Designing a minibinder against a hemerythrin domain-containing protein

How does a small protein hold on to a surface crowded with carboxylates? These groups are comfortable in water, and a binder has to repay them for any water it displaces. That is the problem posed by our target, a hemerythrin domain-containing protein from Micromonosporaceae, at a mostly helical site rich in glutamate and aspartate.

Here is the target: MTDVITLIEQDHRALEELFERLQSGSADRELLFQQMAAMLTAHSRAEEAEVYPAIAKAGEQDEVDHAREEHAQADELVAQLKTMDPESAEFGEVLARLIDAVNEHVAEEESTTLPALRDSVDGERLEQLAESFLARRGQELENGPSPQQVDPDTGQGSGEQTKAELLKQAAERDLPGRSQMTKDELREALKTVGE

And here is our starting minibinder, 78 residues long: MSEEEILEEIIEILLQIIKILKIILRILRKIKKEADEEGDKELEDIVEEQIDIVKEEIKEVRKLRKEFRDELIKVRGQ

Computed backbone of the complex, before any changes:
Amino acid sequence: MTDVITLIEQDHRALEELFERLQSGSADRELLFQQMAAMLTAHSRAEEAEVYPAIAKAGEQDEVDHAREEHAQADELVAQLKTMDPESAEFGEVLARLIDAVNEHVAEEESTTLPALRDSVDGERLEQLAESFLARRGQELENGPSPQQVDPDTGQGSGEQTKAELLKQAAERDLPGRSQMTKDELREALKTVGE
Amino acid sequence: MSEEEILEEIIEILLQIIKILKIILRILRKIKKEADEEGDKELEDIVEEQIDIVKEEIKEVRKLRKEFRDELIKVRGQ
């Protein structure tokens, strides 16, 4: 049986992967941002509803208050980013602040808050919290902006992209000589630009 | 060691200090509970004062850590 602390840490690792991909510029930034925002919001709401009450009961109310302030700050930065052009310099600056705020929250939570929860309740309770956390997180993902509303055919493409699709991307990027390139040459040229 | 690397190390050290302060806080709370159960009001009052001090120290270390994080963001943007 998985406990809630393991699930929370798994979410943190998934968020960190999305942050790394967002900052690398190697993928569809708008799609990745929507996925990250949905995951972050659902994670935060599930913690607030199903986990933080147990932490407060363990005598750590001031830590819950601090964590809620950090969630509110992250929520504000996400809302700001949603109004911005993902290719703008301003988006990059606000994104860096969001990532820093979330990484700070994660660092303190994993090193102090979650160990305190583990020490204050037994394993059966941690498994019950895991079940509640998963249910609430799933509810939040279903009700919010969802990556499943994104066309899967616009993915990052392996061998499934056609030459016509690659030429369209190259034209959007104004790549010289694109009409004379093979499919493989187009893929490599777009890969370099996308890095 | 670069300025970025120095800032990163300071930020990590401050997190470890917060961790230690929280361990101390939990120990103080256990001592307070035992003092209350034994009816030792003088010890209970002393420990409560120490709890308040440690809570304030945690707030101050978090504030300092944020100042260094803000500086790190500036250095990375250069």

Nothing here has been assayed: the structures and all effects on binding are computed predictions. The binder meets the target with two helices, and we compare each mutant with the incumbent, the best design so far, from which it is made.

1. Probably, R65Y leaves the binder holding the target far less tightly. In the starting design, R65 on helix 2 forms a salt bridge with target E104. Tyrosine replaces that flexible cation with a bulky neutral ring, but the mutant cannot be placed reliably on the target, so its contacts are unknown. We keep the starting design.

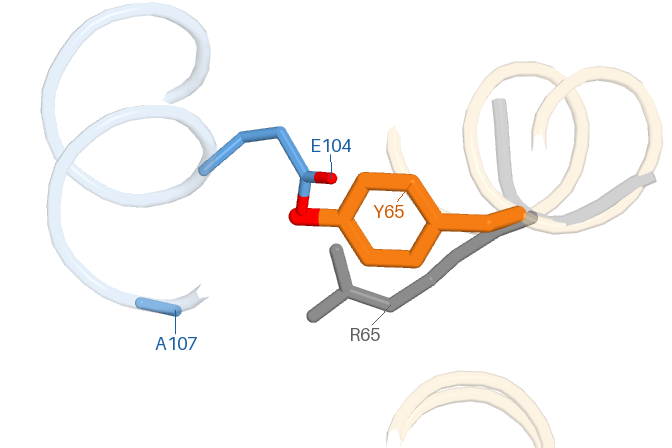
R65Y is laid onto the earlier design's pose beside target E104 and A107, with the old side chain gray, the new one orange and target residues blue. These views use one predicted model apiece and draw its polar contacts as dashes; a bond that most other predictions lack is treated as absent in the text.

2. In the L25K mutant, predicted recognition of the target improves over the incumbent. The leucine, on helix 1, has no lasting partner, whereas lysine forms salt bridges with target D62 and E63. Binder R29 also gains a hydrogen bond to the backbone of target G59. The likely benefit is that an idle position now answers an acidic cluster. We carry L25K forward.

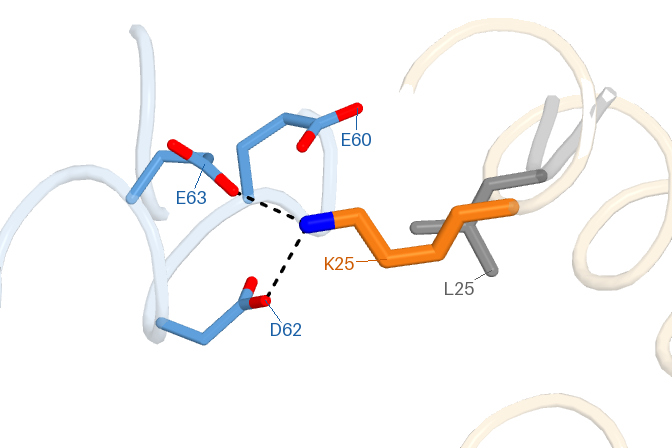
L25K is shown with target E60, D62 and E63.

3. Consider K22Q with R26A, a pair expected to worsen binding greatly. On helix 1, K22 pairs with target E63 and E108, while R26 pairs with target E60 and rests against A116. Glutamine offers a hydrogen bond to target E63 and still touches T112, but alanine holds nothing steadily. Losing these charges plausibly hurts, though this mutant cannot divide the blame. The incumbent stays.

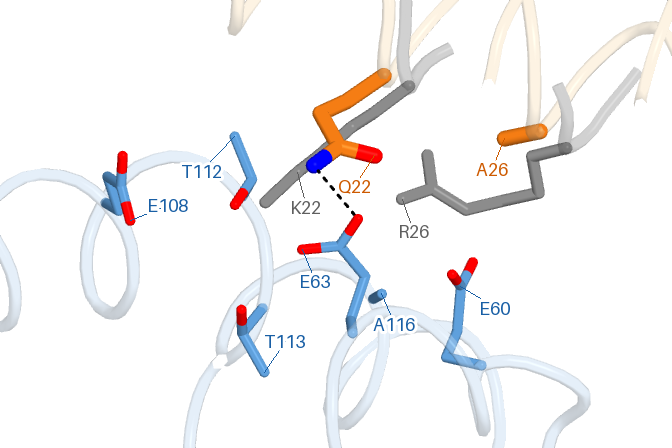
K22Q and R26A are shown with target E60, E63, E108, T112, T113 and A116.

4. The computed outcome of K66N is a much less stable complex. Both lysine and asparagine at this helix 2 position only graze target E104, so direct contacts explain little. Nearby, binder R69 trades its salt bridge with target D100 for one with E104. Perhaps the lysine matters through longer-range attraction or by influencing its neighbors. We retain K66.

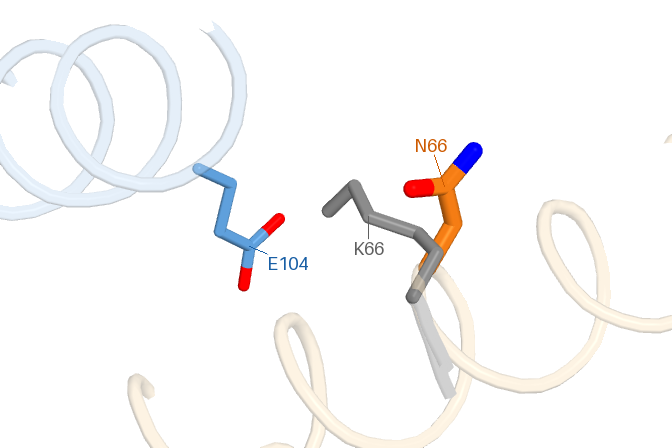
K66N is shown with target E104.

5. Mutant R65H is predicted to lower affinity. The salt bridge to target E104 becomes a hydrogen bond, and binder L15 shifts from target A107 and E108 to E104. Histidine is shorter than arginine and mostly neutral, which may cost something in this setting, even though salt bridges appear elsewhere. The incumbent stands.

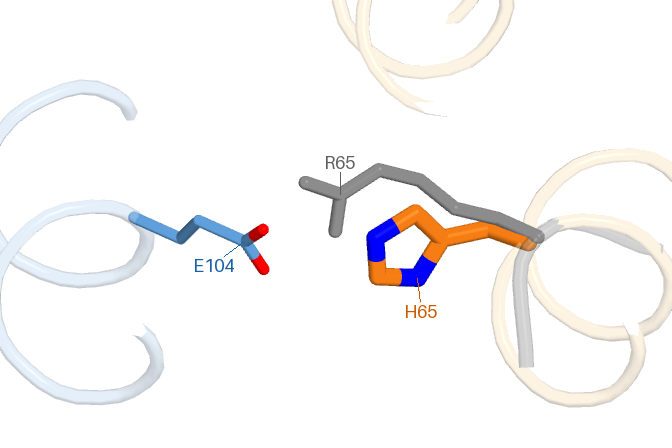
R65H is shown with target E104, the old binder laid onto the new pose.

6. K22Q with I73L leads to a predicted gain in affinity. Q22 gives up the lysine's salt bridges, but hydrogen-bonds to target E63 and lies against E63 and T112. On helix 2, L73 touches target D100 as isoleucine does. These contacts do not explain the gain, and neither substitution can claim it alone. Still, K22Q is evidently tolerable here, which casts suspicion on R26A in the third mutant. Both K22Q and I73L join L25K in the incumbent.

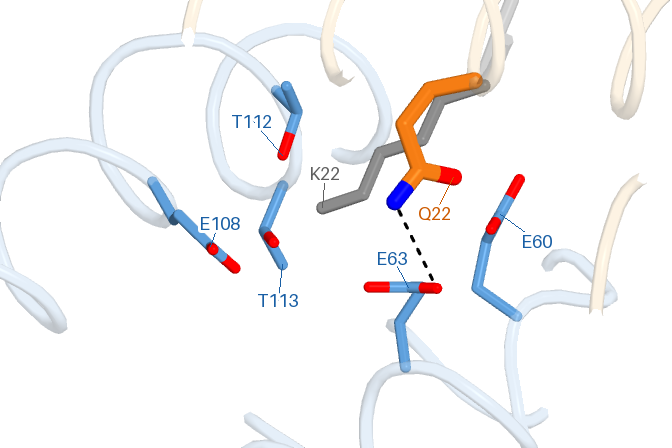
K22Q is shown with target E60, E63, E108, T112 and T113.

7. Together, K19E and R69E probably leave the binder much more loosely bound in the modelled complex. On helix 1, E19 keeps the lysine's contacts with target S111 and T112 and adds a hydrogen bond to S111. On helix 2, R69 loses its salt bridge with target D100, and the glutamate puts a negative charge beside that same residue. Repulsion is a natural explanation, although both reversals make the binder more acidic. We keep neither.

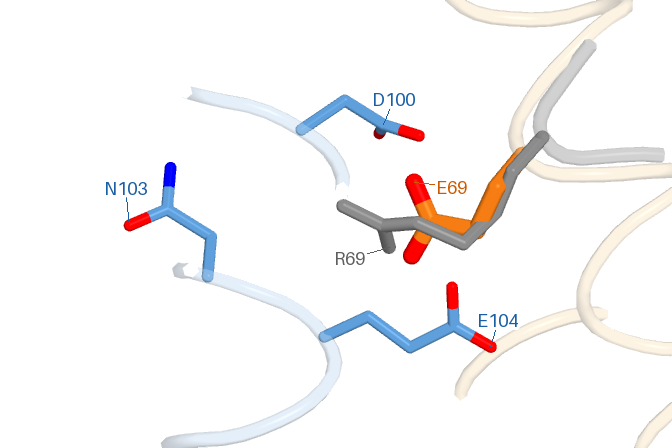
R69E is shown with target D100, N103 and E104.

8. In the mutant carrying K19R and R69V, predicted recognition is far poorer than in the incumbent. R19 hydrogen-bonds to target S111 but leaves T112. The short valine merely brushes target D100 and E104, and the salt bridge to D100 disappears. No negative charge is introduced this time, so simply losing the reach and charge of R69 may be costly, though K19R could contribute. Both are dropped.

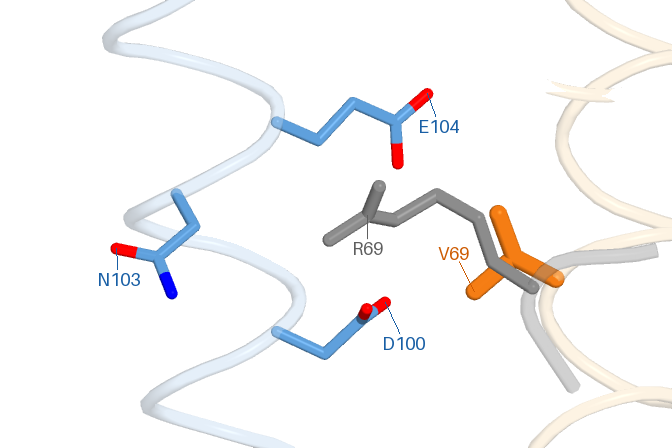
R69V is shown with target D100, N103 and E104.

9. Now take R26I with R69N, which is expected to weaken binding sharply. R26 reaches target E60, A116 and the backbone of T112, whereas isoleucine only skims target D119. N69 hydrogen-bonds to target D100 in place of the salt bridge. Neutral side chains seem a poor exchange for these arginines, but we cannot separate their effects. The incumbent remains.

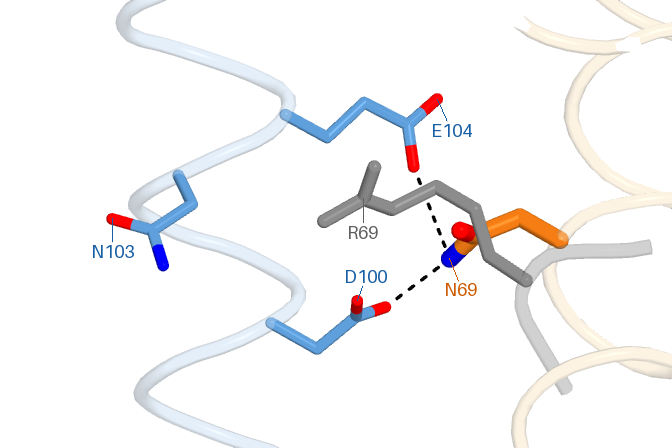
R69N is shown with target D100, N103 and E104.

10. The modelled outcome of K25M with R65S is a greatly destabilized complex. In the incumbent, K25 bridges to target E60, D62 and E63, and R65 to target E104. The mutant has no dependable binding geometry, so we can only infer that removing a cation from each helix sacrifices too much attraction. Neither substitution goes forward.

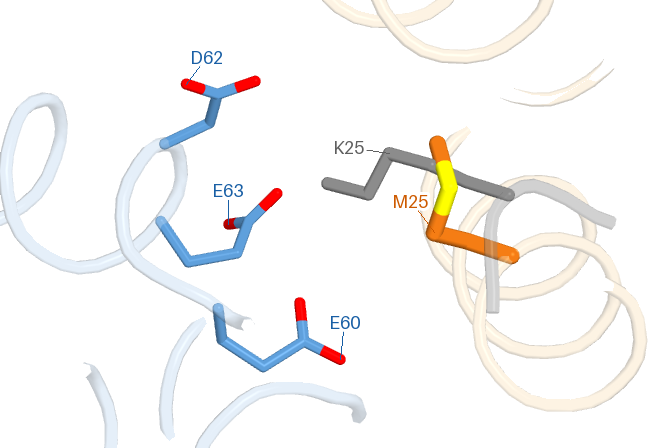
K25M is shown with target E60, D62 and E63.

11. The mutant combining R65E and L73D is computed to be strongly affinity-lowering. E65 confronts target E104 with a like charge where there was a salt bridge. D73 exchanges the leucine's contact with target D100 for a salt bridge with target R97. Meanwhile the binder shifts, and its L15 leaves target A107 and E108. The new pairing apparently cannot pay for extra acid against an acidic surface. We discard both.

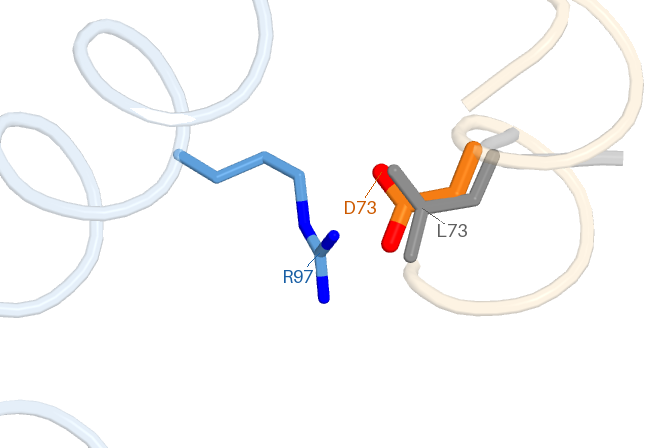
L73D is shown with target R97, the old binder laid onto the new pose.

12. K66L brings a large predicted loss of affinity. The lysine's glancing contact with target E104 vanishes, and elsewhere binder R26 loses its salt bridge with target E60. Again, the local change seems too small for the effect. Since polar and hydrophobic replacements both fare badly, the missing positive charge is a reasonable suspect. K66 stays.

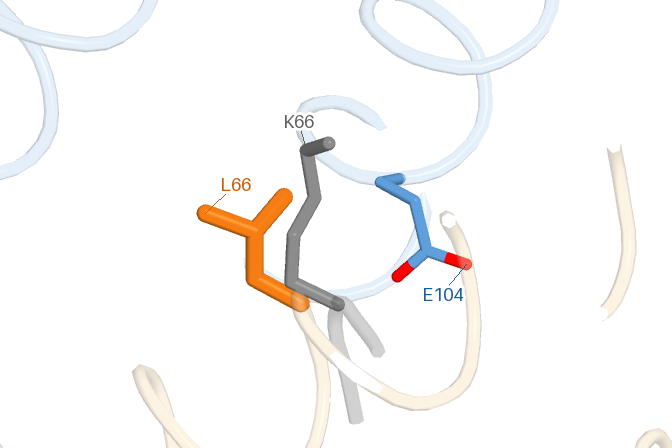
K66L is shown with target E104.

13. L15K with K55N is expected to leave the binder gripping far less tightly. On helix 1, L15 lies against target A107 and E108, while the lysine moves to target E104. On helix 2, K55 rests against target D62, which asparagine scarcely reaches. The binder shifts, and its K25 loses the salt bridge to that aspartate. Lost nonpolar contact, lost charge at position 55, or both may be responsible. The incumbent holds.

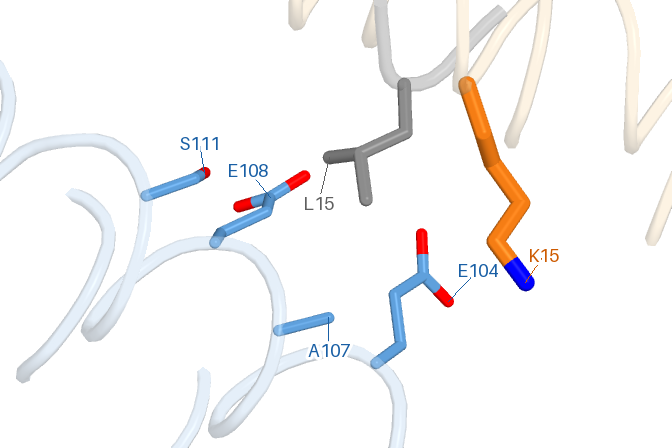
L15K is shown with target E104, A107, E108 and S111.

14. In the mutant with L15F and G77L, predicted recognition is better than in the incumbent. Phenylalanine keeps the contacts with target A107 and E108 and extends to S111. Near the end of helix 2, L77 settles against target E93 and A96, where glycine has no steady contact. Binder R26 also switches from target E60 to D119. Both larger side chains plausibly bury more surface, and leucine favors a helix more than glycine does, but neither is tested alone. We carry both forward.

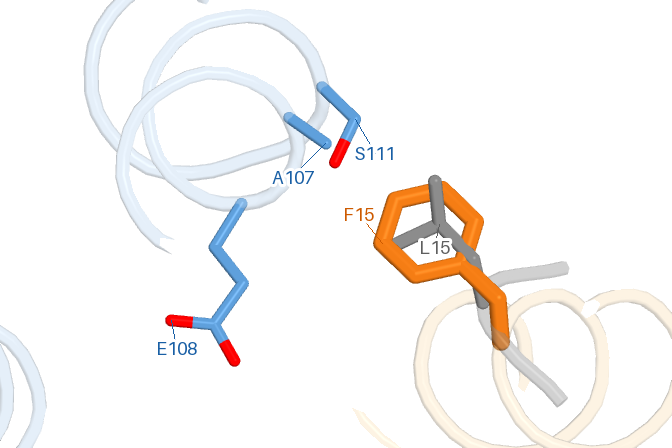
L15F is shown with target A107, E108 and S111.

15. R65H, made in this new incumbent, is predicted to roughly preserve affinity. Histidine leans against target E104 without the salt bridge. Binder R69 also loses its bridge to that glutamate, while binder R26 gains contacts with target T112 and A116. The same substitution is unfavorable in the fifth mutant, so perhaps the remodelled interface depends less on this charge. With no gain, we keep R65.

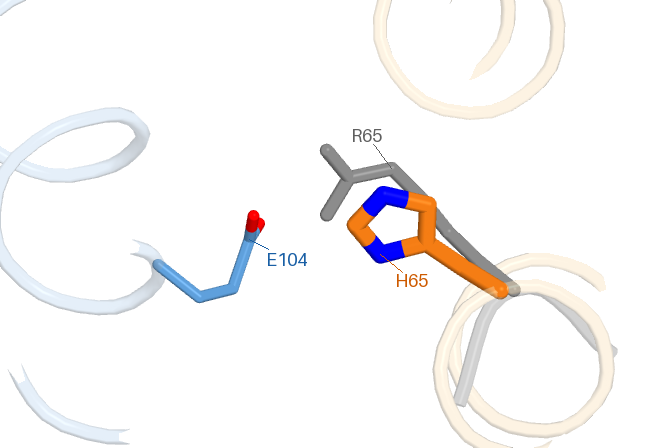
R65H is shown with target E104.

The best design overall is therefore the fourteenth mutant, carrying L15F, K22Q, L25K, I73L and G77L. It is predicted to bind far better than the starting design, and its interface is modelled with confidence.

Here is its sequence: MSEEEILEEIIEILFQIIKILQIIKRILRKIKKEADEEGDKELEDIVEEQIDIVKEEIKEVRKLRKEFRDELLKVRLQ

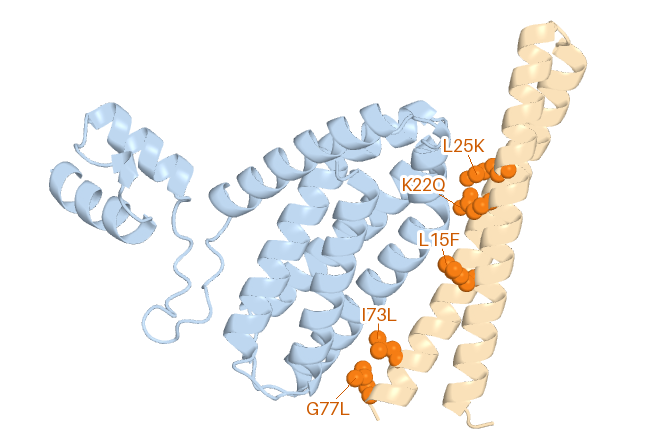
The whole final complex is shown with the target pale blue, the binder pale orange and the side chains that differ from the start as orange spheres.

So what does this target want? The predictions favor long, positively charged side chains facing its acids. On binder helix 1, K25 and R29 serve the cluster of target E60, D62 and E63, while R26 reaches target D119. On helix 2, R62 pairs with target E63 and E108, R65 with target E104, and R69 with target D100 and E104. Binder R29 and R62 are never varied, so their case rests on contacts alone. Lysine is also favored at binder position 66 despite little direct contact, whereas position 22 accepts a hydrogen-bonding glutamine.

Beside this charged center, the predictions favor substantial hydrophobic side chains: binder F15 against target A107, E108 and S111, and binder L73 and L77 around target A96, although each arrives as part of a pair. They disfavor acids facing target D100 and E104, and mutants that strip the charge from binder positions 26, 66 or 69. At position 65, arginine is the safest choice, with histidine matching it only in the final design.